# Minibinder design against a Sordariomycetes oxidoreductase domain

The target is an NADP-dependent oxidoreductase domain-containing protein from Sordariomycetes.

Target sequence: MATKSVQLLFFPAPPPPTPLGNYRLLSPNAAVRVSPLAFGTMSLGTAWDDSMGAVDKEQSFKLLDTYFDGGGNFFDTSNGYQNEESEKILGEWMEVRGVRDRCIVATKYTGDYRLHELGKGNTTINYSGNSKIAMNLSVRDSLTKLRTGWIDIFFVHW

Starting binder: MTFLEKLIKIAEMALEEEAEELAEADEDDEDIPVIYPIIHVDKNGTITATRIGGRGGPKTVTVN

In silico complex, binder last:
Amino acid sequence: MATKSVQLLFFPAPPPPTPLGNYRLLSPNAAVRVSPLAFGTMSLGTAWDDSMGAVDKEQSFKLLDTYFDGGGNFFDTSNGYQNEESEKILGEWMEVRGVRDRCIVATKYTGDYRLHELGKGNTTINYSGNSKIAMNLSVRDSLTKLRTGWIDIFFVHW
Amino acid sequence: MTFLEKLIKIAEMALEEEAEELAEADEDDEDIPVIYPIIHVDKNGTITATRIGGRGGPKTVTVN
Repeated sequence: MATKSVQLLFFPAPPPPTPLGNYRLLSPNAAVRVSPLAFGTMSLGTAWDDSMGAVDKEQSFKLLDTYFDGGGNFFDTSNGYQNEESEKILGEWMEVRGVRDRCIVATKYTGDYRLHELGKGNTTINYSGNSKIAMNLSVRDSLTKLRTGWIDIFFVHW
Repeated sequence: MTFLEKLIKIAEMALEEEAEELAEADEDDEDIPVIYPIIHVDKNGTITATRIGGRGGPKTVTVN
């Protein structure tokens, strides 16, 4: 059938595979549609105490796959989770699976996300807080770790 | 329960709660909050979900 792709434009979409794909607007003024359940990434990584999740990259990918394959699209992360490991895992997963465009990514800043690497000192004071330079550094570094050119939602953390 | 089954259960609870809040809202309410849990999963598969939005403030539940 020579015109199937054009005809598909006018057909209703099939239902999602699970309720995780039943998206709704995040707010009346936001054009962002999100799963009824957000995947939090705080436990993804092994840099913190085992009591804080300690889910390694291989397990993280399996959990992320299950959520996404069920129709989930909403990820809640932070630049400080697991000493920056959490954003790196999520970013690598999105890149390896080729799914960034179908994900809504919320991340956060304010905490000293470089503390584990650089230690505390006067020359590193601008990696924390709500100043314009701290926000710019945090955004730049989160974009690198998440392997993407944009963040969908950006929160003040703390 | 499998991990996916736990996620579906939590998502269904959130959708039901949202529908209940919409049904209780006055017709003149302009902003209807979107309810979504944020889940975190530990290495043992235990899920902690914290609800964002809705009336009554944040709530946390654990699903084993």

All structures here are predictions, and every statement about binding is computed from their interfaces rather than measured.

## I to K at position 38

What does K in the binder's first strand do to predicted affinity?

Result: The mutant is expected to bind about as well as the incumbent, the starting design. I38 packs against the target's D76. K38 adds a salt bridge to it and touches target A38 and G40, but also approaches the target's K108, where repulsion may cancel the gain.

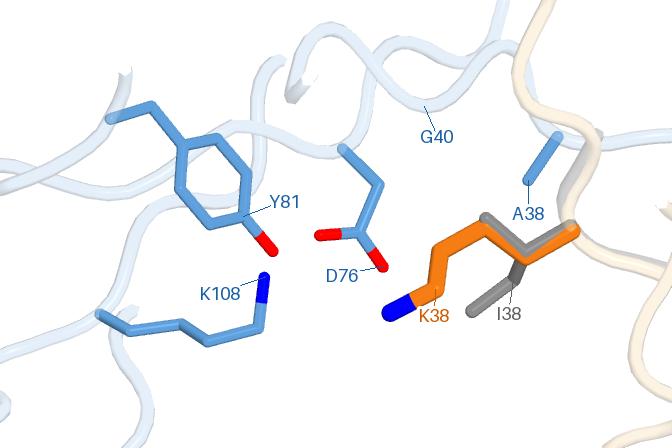
I to K at position 38 near target A38, G40, D76 and K108, with the old side chain gray, the new one orange and target residues blue. These views use one predicted model apiece and draw its polar contacts as dashes; the text counts only contacts that most of the models share.

## F to Y at position 3

How does a hydroxyl on this ring in the first helix affect the design?

Result: Predicted affinity stays about level. F3 rests on the target's F39, L63 and T66. Y3 gives up F39 but keeps the others and hydrogen-bonds to the L63 backbone, apparently an even trade.

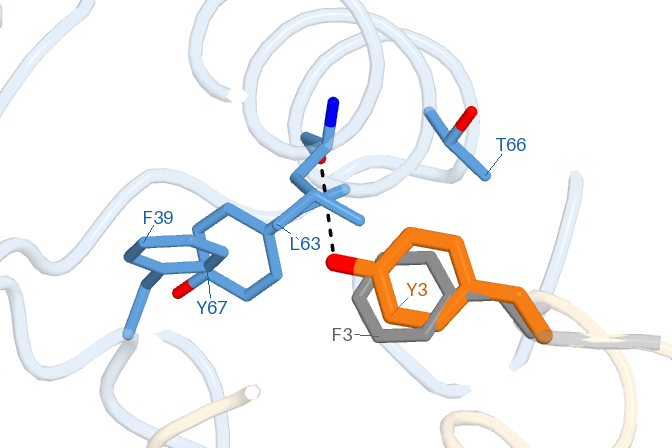
F to Y at position 3, beside target F39, L63, T66 and Y67.

## E to P at position 18

What happens when P replaces this acidic residue of the first helix?

Result: The mutant is a comparable predicted binder. The salt bridge from E18 to the target's R24 disappears, and P18 makes no lasting contact. New packing elsewhere, including binder A11 on target P19 and binder L15 on target N22, may compensate.

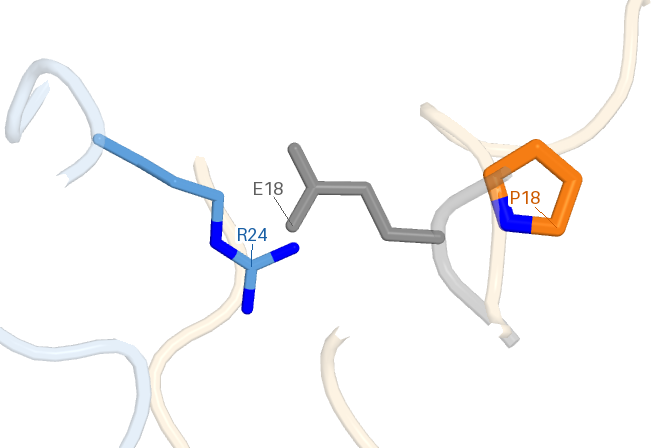
E to P at position 18, with target R24.

## F to M at position 3

How does a flexible side chain compare with the ring at this helix position?

Result: The replacement is expected to leave affinity much the same. Like Y3, M3 loses the target's F39 while staying against L63 and T66. This suggests that covering those residues is enough, with or without a ring.

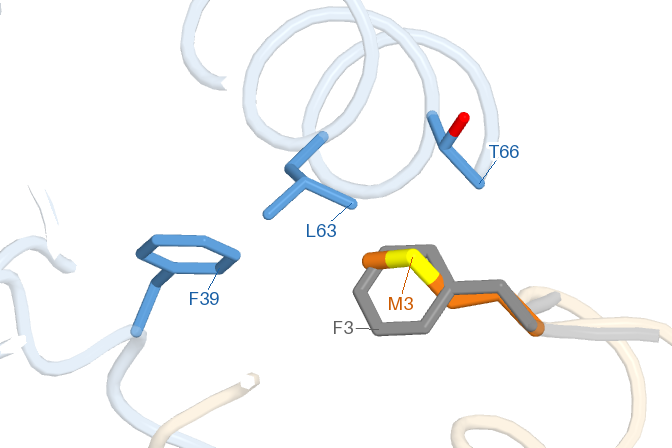
F to M at position 3, near target F39, L63 and T66.

## I to W at position 38

What follows from putting a large aromatic residue in the first strand?

Result: No clear change in affinity is predicted. W38 lies against the target's A38 instead of D76, while binder Y36 loses its own contact with A38. The extra bulk seems to redistribute packing without improving it.

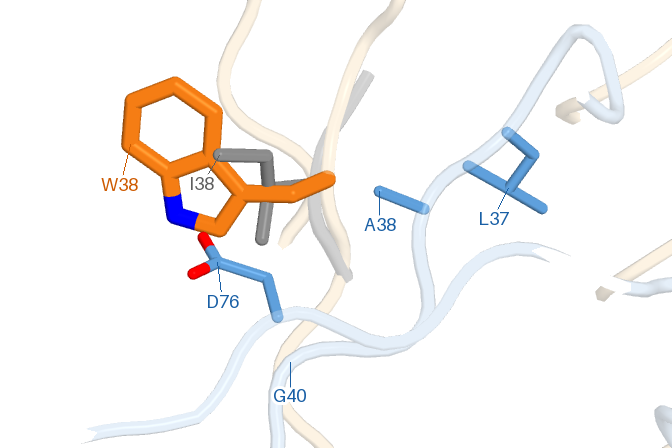
I to W at position 38, among target L37, A38, G40 and D76.

## P to S at position 37

How does the design respond to S at this point in the first strand?

Result: The mutant is expected to be a stronger binder and becomes the incumbent. P37 packs on the target's L37 and forms a backbone hydrogen bond with A38. S37 gives up that packing but pairs with the backbones of both target P36 and A38. Proline has no amide hydrogen to donate, so supplying one probably improves strand pairing. Binder A11, L15 and Y36 also gain contacts, with target P19, N22 and P36 respectively.

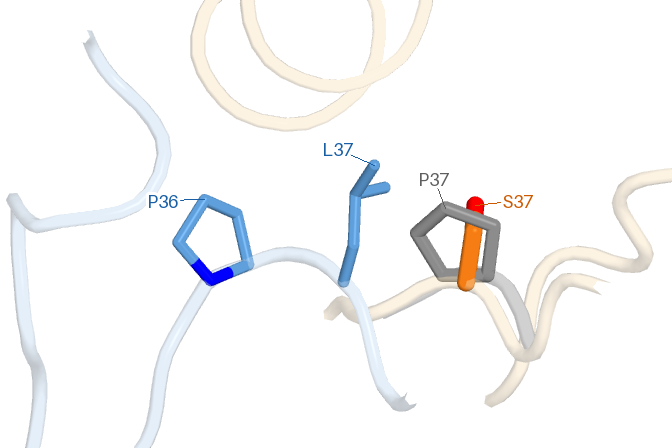
P to S at position 37, alongside target P36 and L37.

## E to D at position 30

What is the effect of shortening this acidic loop residue?

Result: Against the new incumbent, predicted binding is essentially unchanged. E30 only grazes the target's P28 and D30 has no consistent contact, so there is probably little to lose.

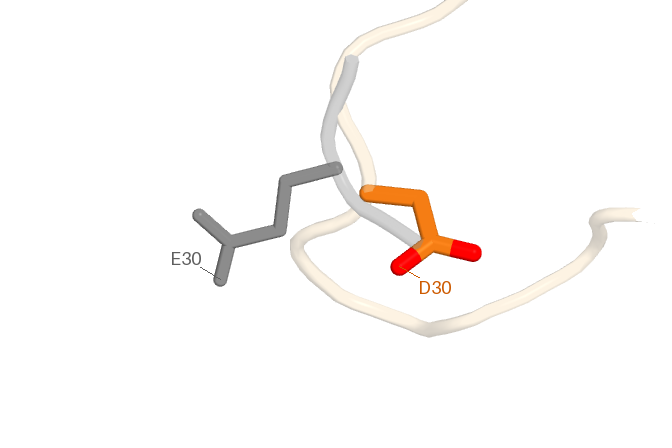
E to D at position 30, with no target residue near enough to draw.

## I to V at position 8

How does the first helix fare with a smaller branched side chain here?

Result: This mutant is a similar predicted binder. V8 sits against the target's T18 and P19 just as I8 does, so the additional carbon appears dispensable.

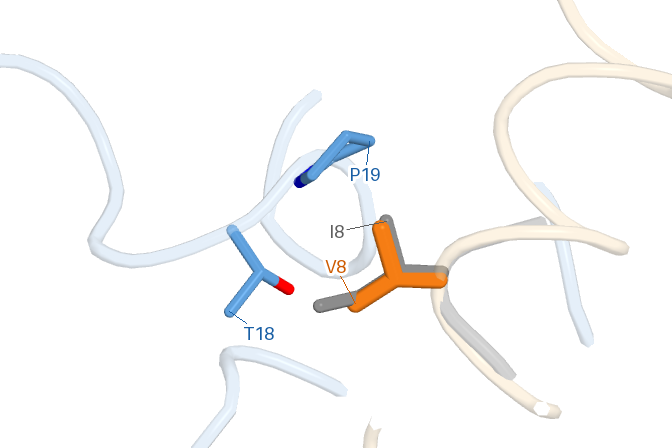
I to V at position 8, against target T18 and P19.

## L to H at position 4

What does a polar ring near the start of the first helix do?

Result: Expected affinity hardly moves. L4 packs against the target's T66, which H4 only brushes. Binder L7 picks up T66 while losing target L37, and binder A11 gains target L20, so neighboring residues may make up the difference.

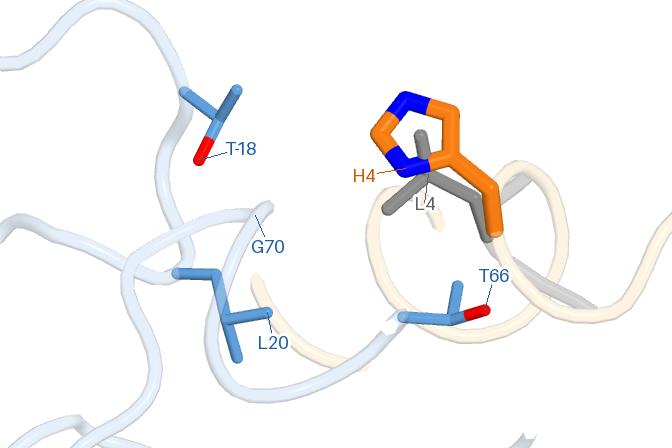
L to H at position 4, near target T18, L20, T66 and G70.

## L to Y at position 4

And how does a larger ring do at the same helix position?

Result: The mutant is expected to bind on a par with the incumbent. Y4 retains the packing on target T66, and binder L7 again loses target L37 as binder A11 gains L20. With L, H and Y all comparable, the position looks permissive.

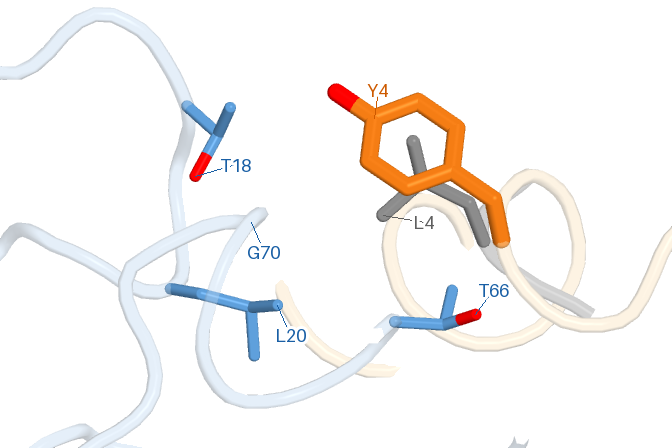
L to Y at position 4, with target T18, L20, T66 and G70.

## I to N at position 38

What does a short amide in the first strand mean for the design?

Result: This replacement is expected to reduce affinity. N38 scarcely reaches the target's D76, against which I38 packs. Nearby, binder V34 loses target L26, and binder I35 loses its backbone hydrogen bond to target R24. N has less nonpolar surface than I, K or W and tends to form strands poorly, which may unsettle this stretch.

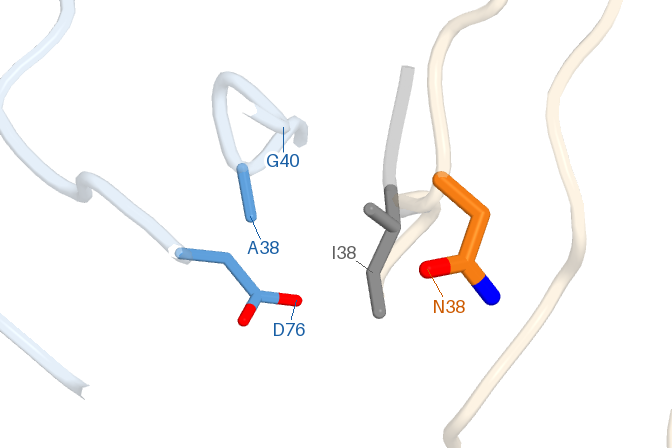
I to N at position 38, near target A38, G40 and D76.

## I to V at position 38

How does V compare with I in this strand?

Result: The two are about equal as predicted binders. V38 preserves the packing on target D76. It is small like N but nonpolar and well suited to strands, so size alone is unlikely to explain the outcome with N.

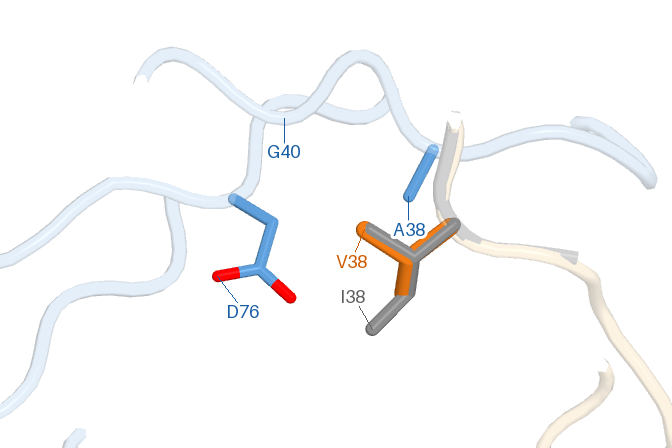
I to V at position 38, beside target A38, G40 and D76.

## A to S at position 11

What comes of adding a hydroxyl midway along the first helix?

Result: The mutant is expected to be neither stronger nor weaker. S11 keeps the contacts of A11 with target P19 and L37 and adds L20. It seems small enough to fit this nonpolar patch, where its hydroxyl shows no hydrogen bond to the target.

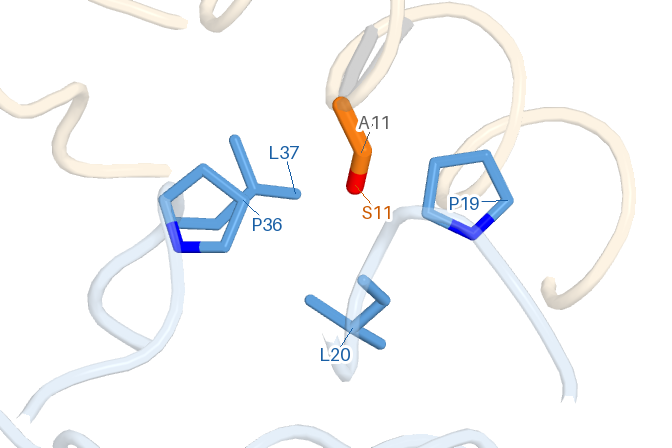
A to S at position 11, among target P19, L20, P36 and L37.

## H to Q at position 40

How does an amide serve in place of this ring in the first strand?

Result: Affinity is predicted to hold steady. H40 packs on the target's G40 and M42. Q40 stays on G40 and exchanges the M42 packing for a hydrogen bond to that residue's backbone, plausibly of similar value.

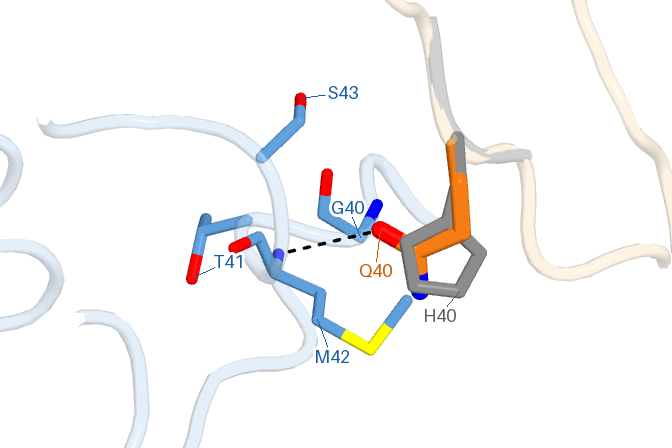
H to Q at position 40, along target G40, T41, M42 and S43.

## T to S at position 46

What does removing a methyl group from the second strand do?

Result: The replacement is expected to enhance affinity, and this mutant is the new incumbent. Neither T46 nor S46 has a steady contact with the target, so local contacts do not explain the gain. In this model the binder's first strand also sits shifted by one residue, with Y36 taking over from S37 in pairing with the backbone of target P36 and A38. An indirect effect on the fold or pose is possible.

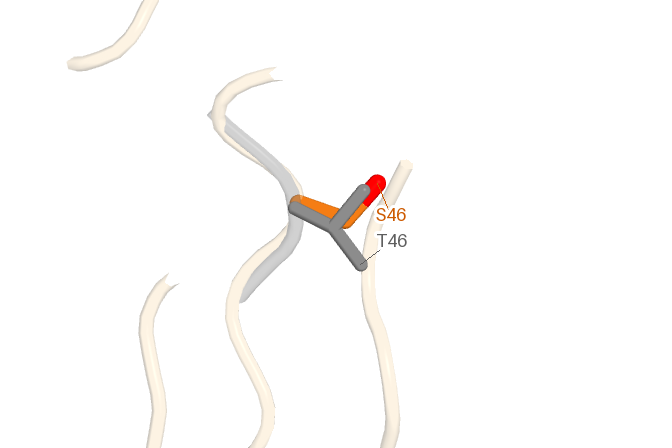
T to S at position 46, with no target residue within drawing range.

## Y to E at position 36

How does an acidic residue fare at this position in the first strand?

Result: The mutant is a poorer predicted binder than the incumbent. The backbone pairing of Y36 with target P36 and A38 is lost. E36 instead touches target F74 and lies close to target D76. Repulsion between the negative charges, together with the lost pairing, probably accounts for the decline.

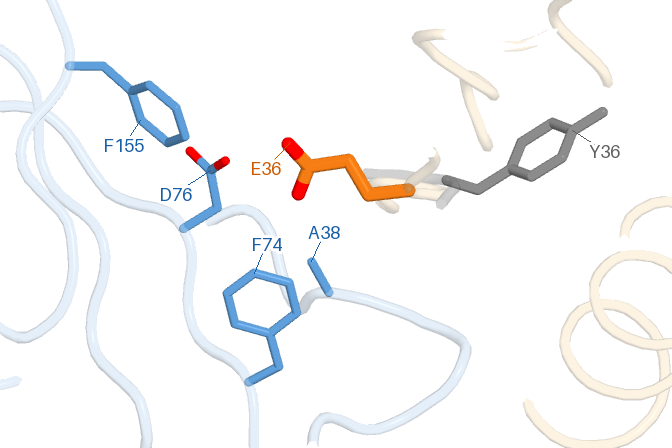
Y to E at position 36, with the old binder overlaid on the new pose near target A38, F74, D76 and F155.

## P to N at position 33

What happens with N in the loop leading into the first strand?

Result: A weaker binder is expected. P33 nestles against the target's R24 and L26, whereas N33 holds no contact. The proline ring likely provides both a packing surface and a restraint on the loop.

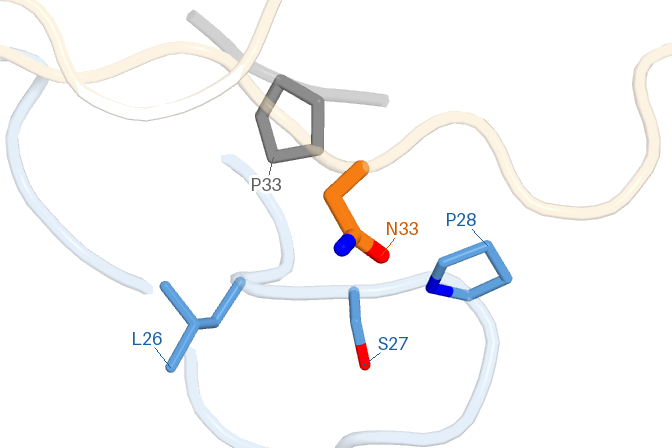
P to N at position 33, with the old binder superimposed on the new pose beside target L26, S27 and P28.

## P to A at position 33

How does a small nonpolar residue do at the same loop position?

Result: This replacement is also expected to reduce affinity. A33 loses the packing on target R24 and L26, and a backbone hydrogen bond gained between binder K43 and target G53 does not appear to offset it. Since polar N and nonpolar A both fall short, proline's shape or rigidity is the likely advantage.

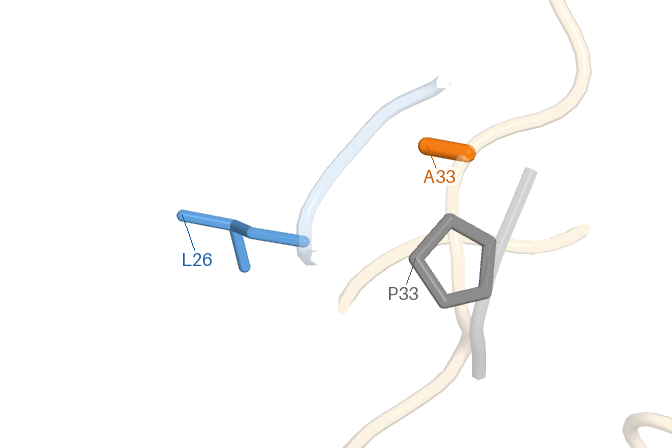
P to A at position 33, with the old binder laid over the new pose next to target L26.

## The final design

The best design carries P to S at position 37 and T to S at position 46. It is expected to be a far stronger binder than the starting design, and its interface is predicted with confidence.

Final binder: MTFLEKLIKIAEMALEEEAEELAEADEDDEDIPVIYSIIHVDKNGSITATRIGGRGGPKTVTVN

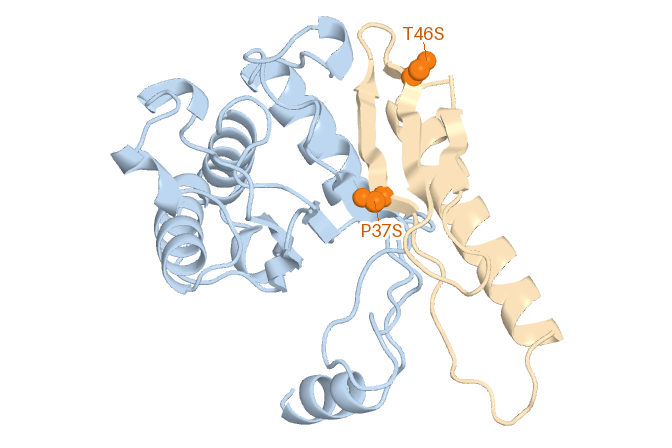
The whole final complex, with the target pale blue, the binder pale orange and the side chains that differ from the start as orange spheres.

## What this target wants from a binder

The predictions favor a strand that pairs with the target's backbone at P36, A38 and G40, through binder Y36 and I38 in the final model. Between them S is preferred to P at position 37, and it now hydrogen-bonds to target D76. I38 packs on target L37 and F39; before the strand shifted, V, W and K were tolerated there and N was not. Farther along, binder H40 meets target M42 and M52, and the backbone of binder V41 bonds to target S43.

The models also favor a mostly nonpolar helix face. Binder F3 covers target F39, L63 and T66, binder L7 covers L20, L37 and Y67, and binder I8 and A11 lie against P19. Position 3 accepts F, Y or M, position 4 L, H or Y, position 8 I or V, and position 11 A or S. The salt bridge from binder E18 to target R24 appears optional.

Finally, the predictions favor keeping binder P33 against target R24 and L26, and S at position 46 for reasons that remain unclear. They argue against N or A at position 33 and against a negative charge at position 36, close to the target's D76.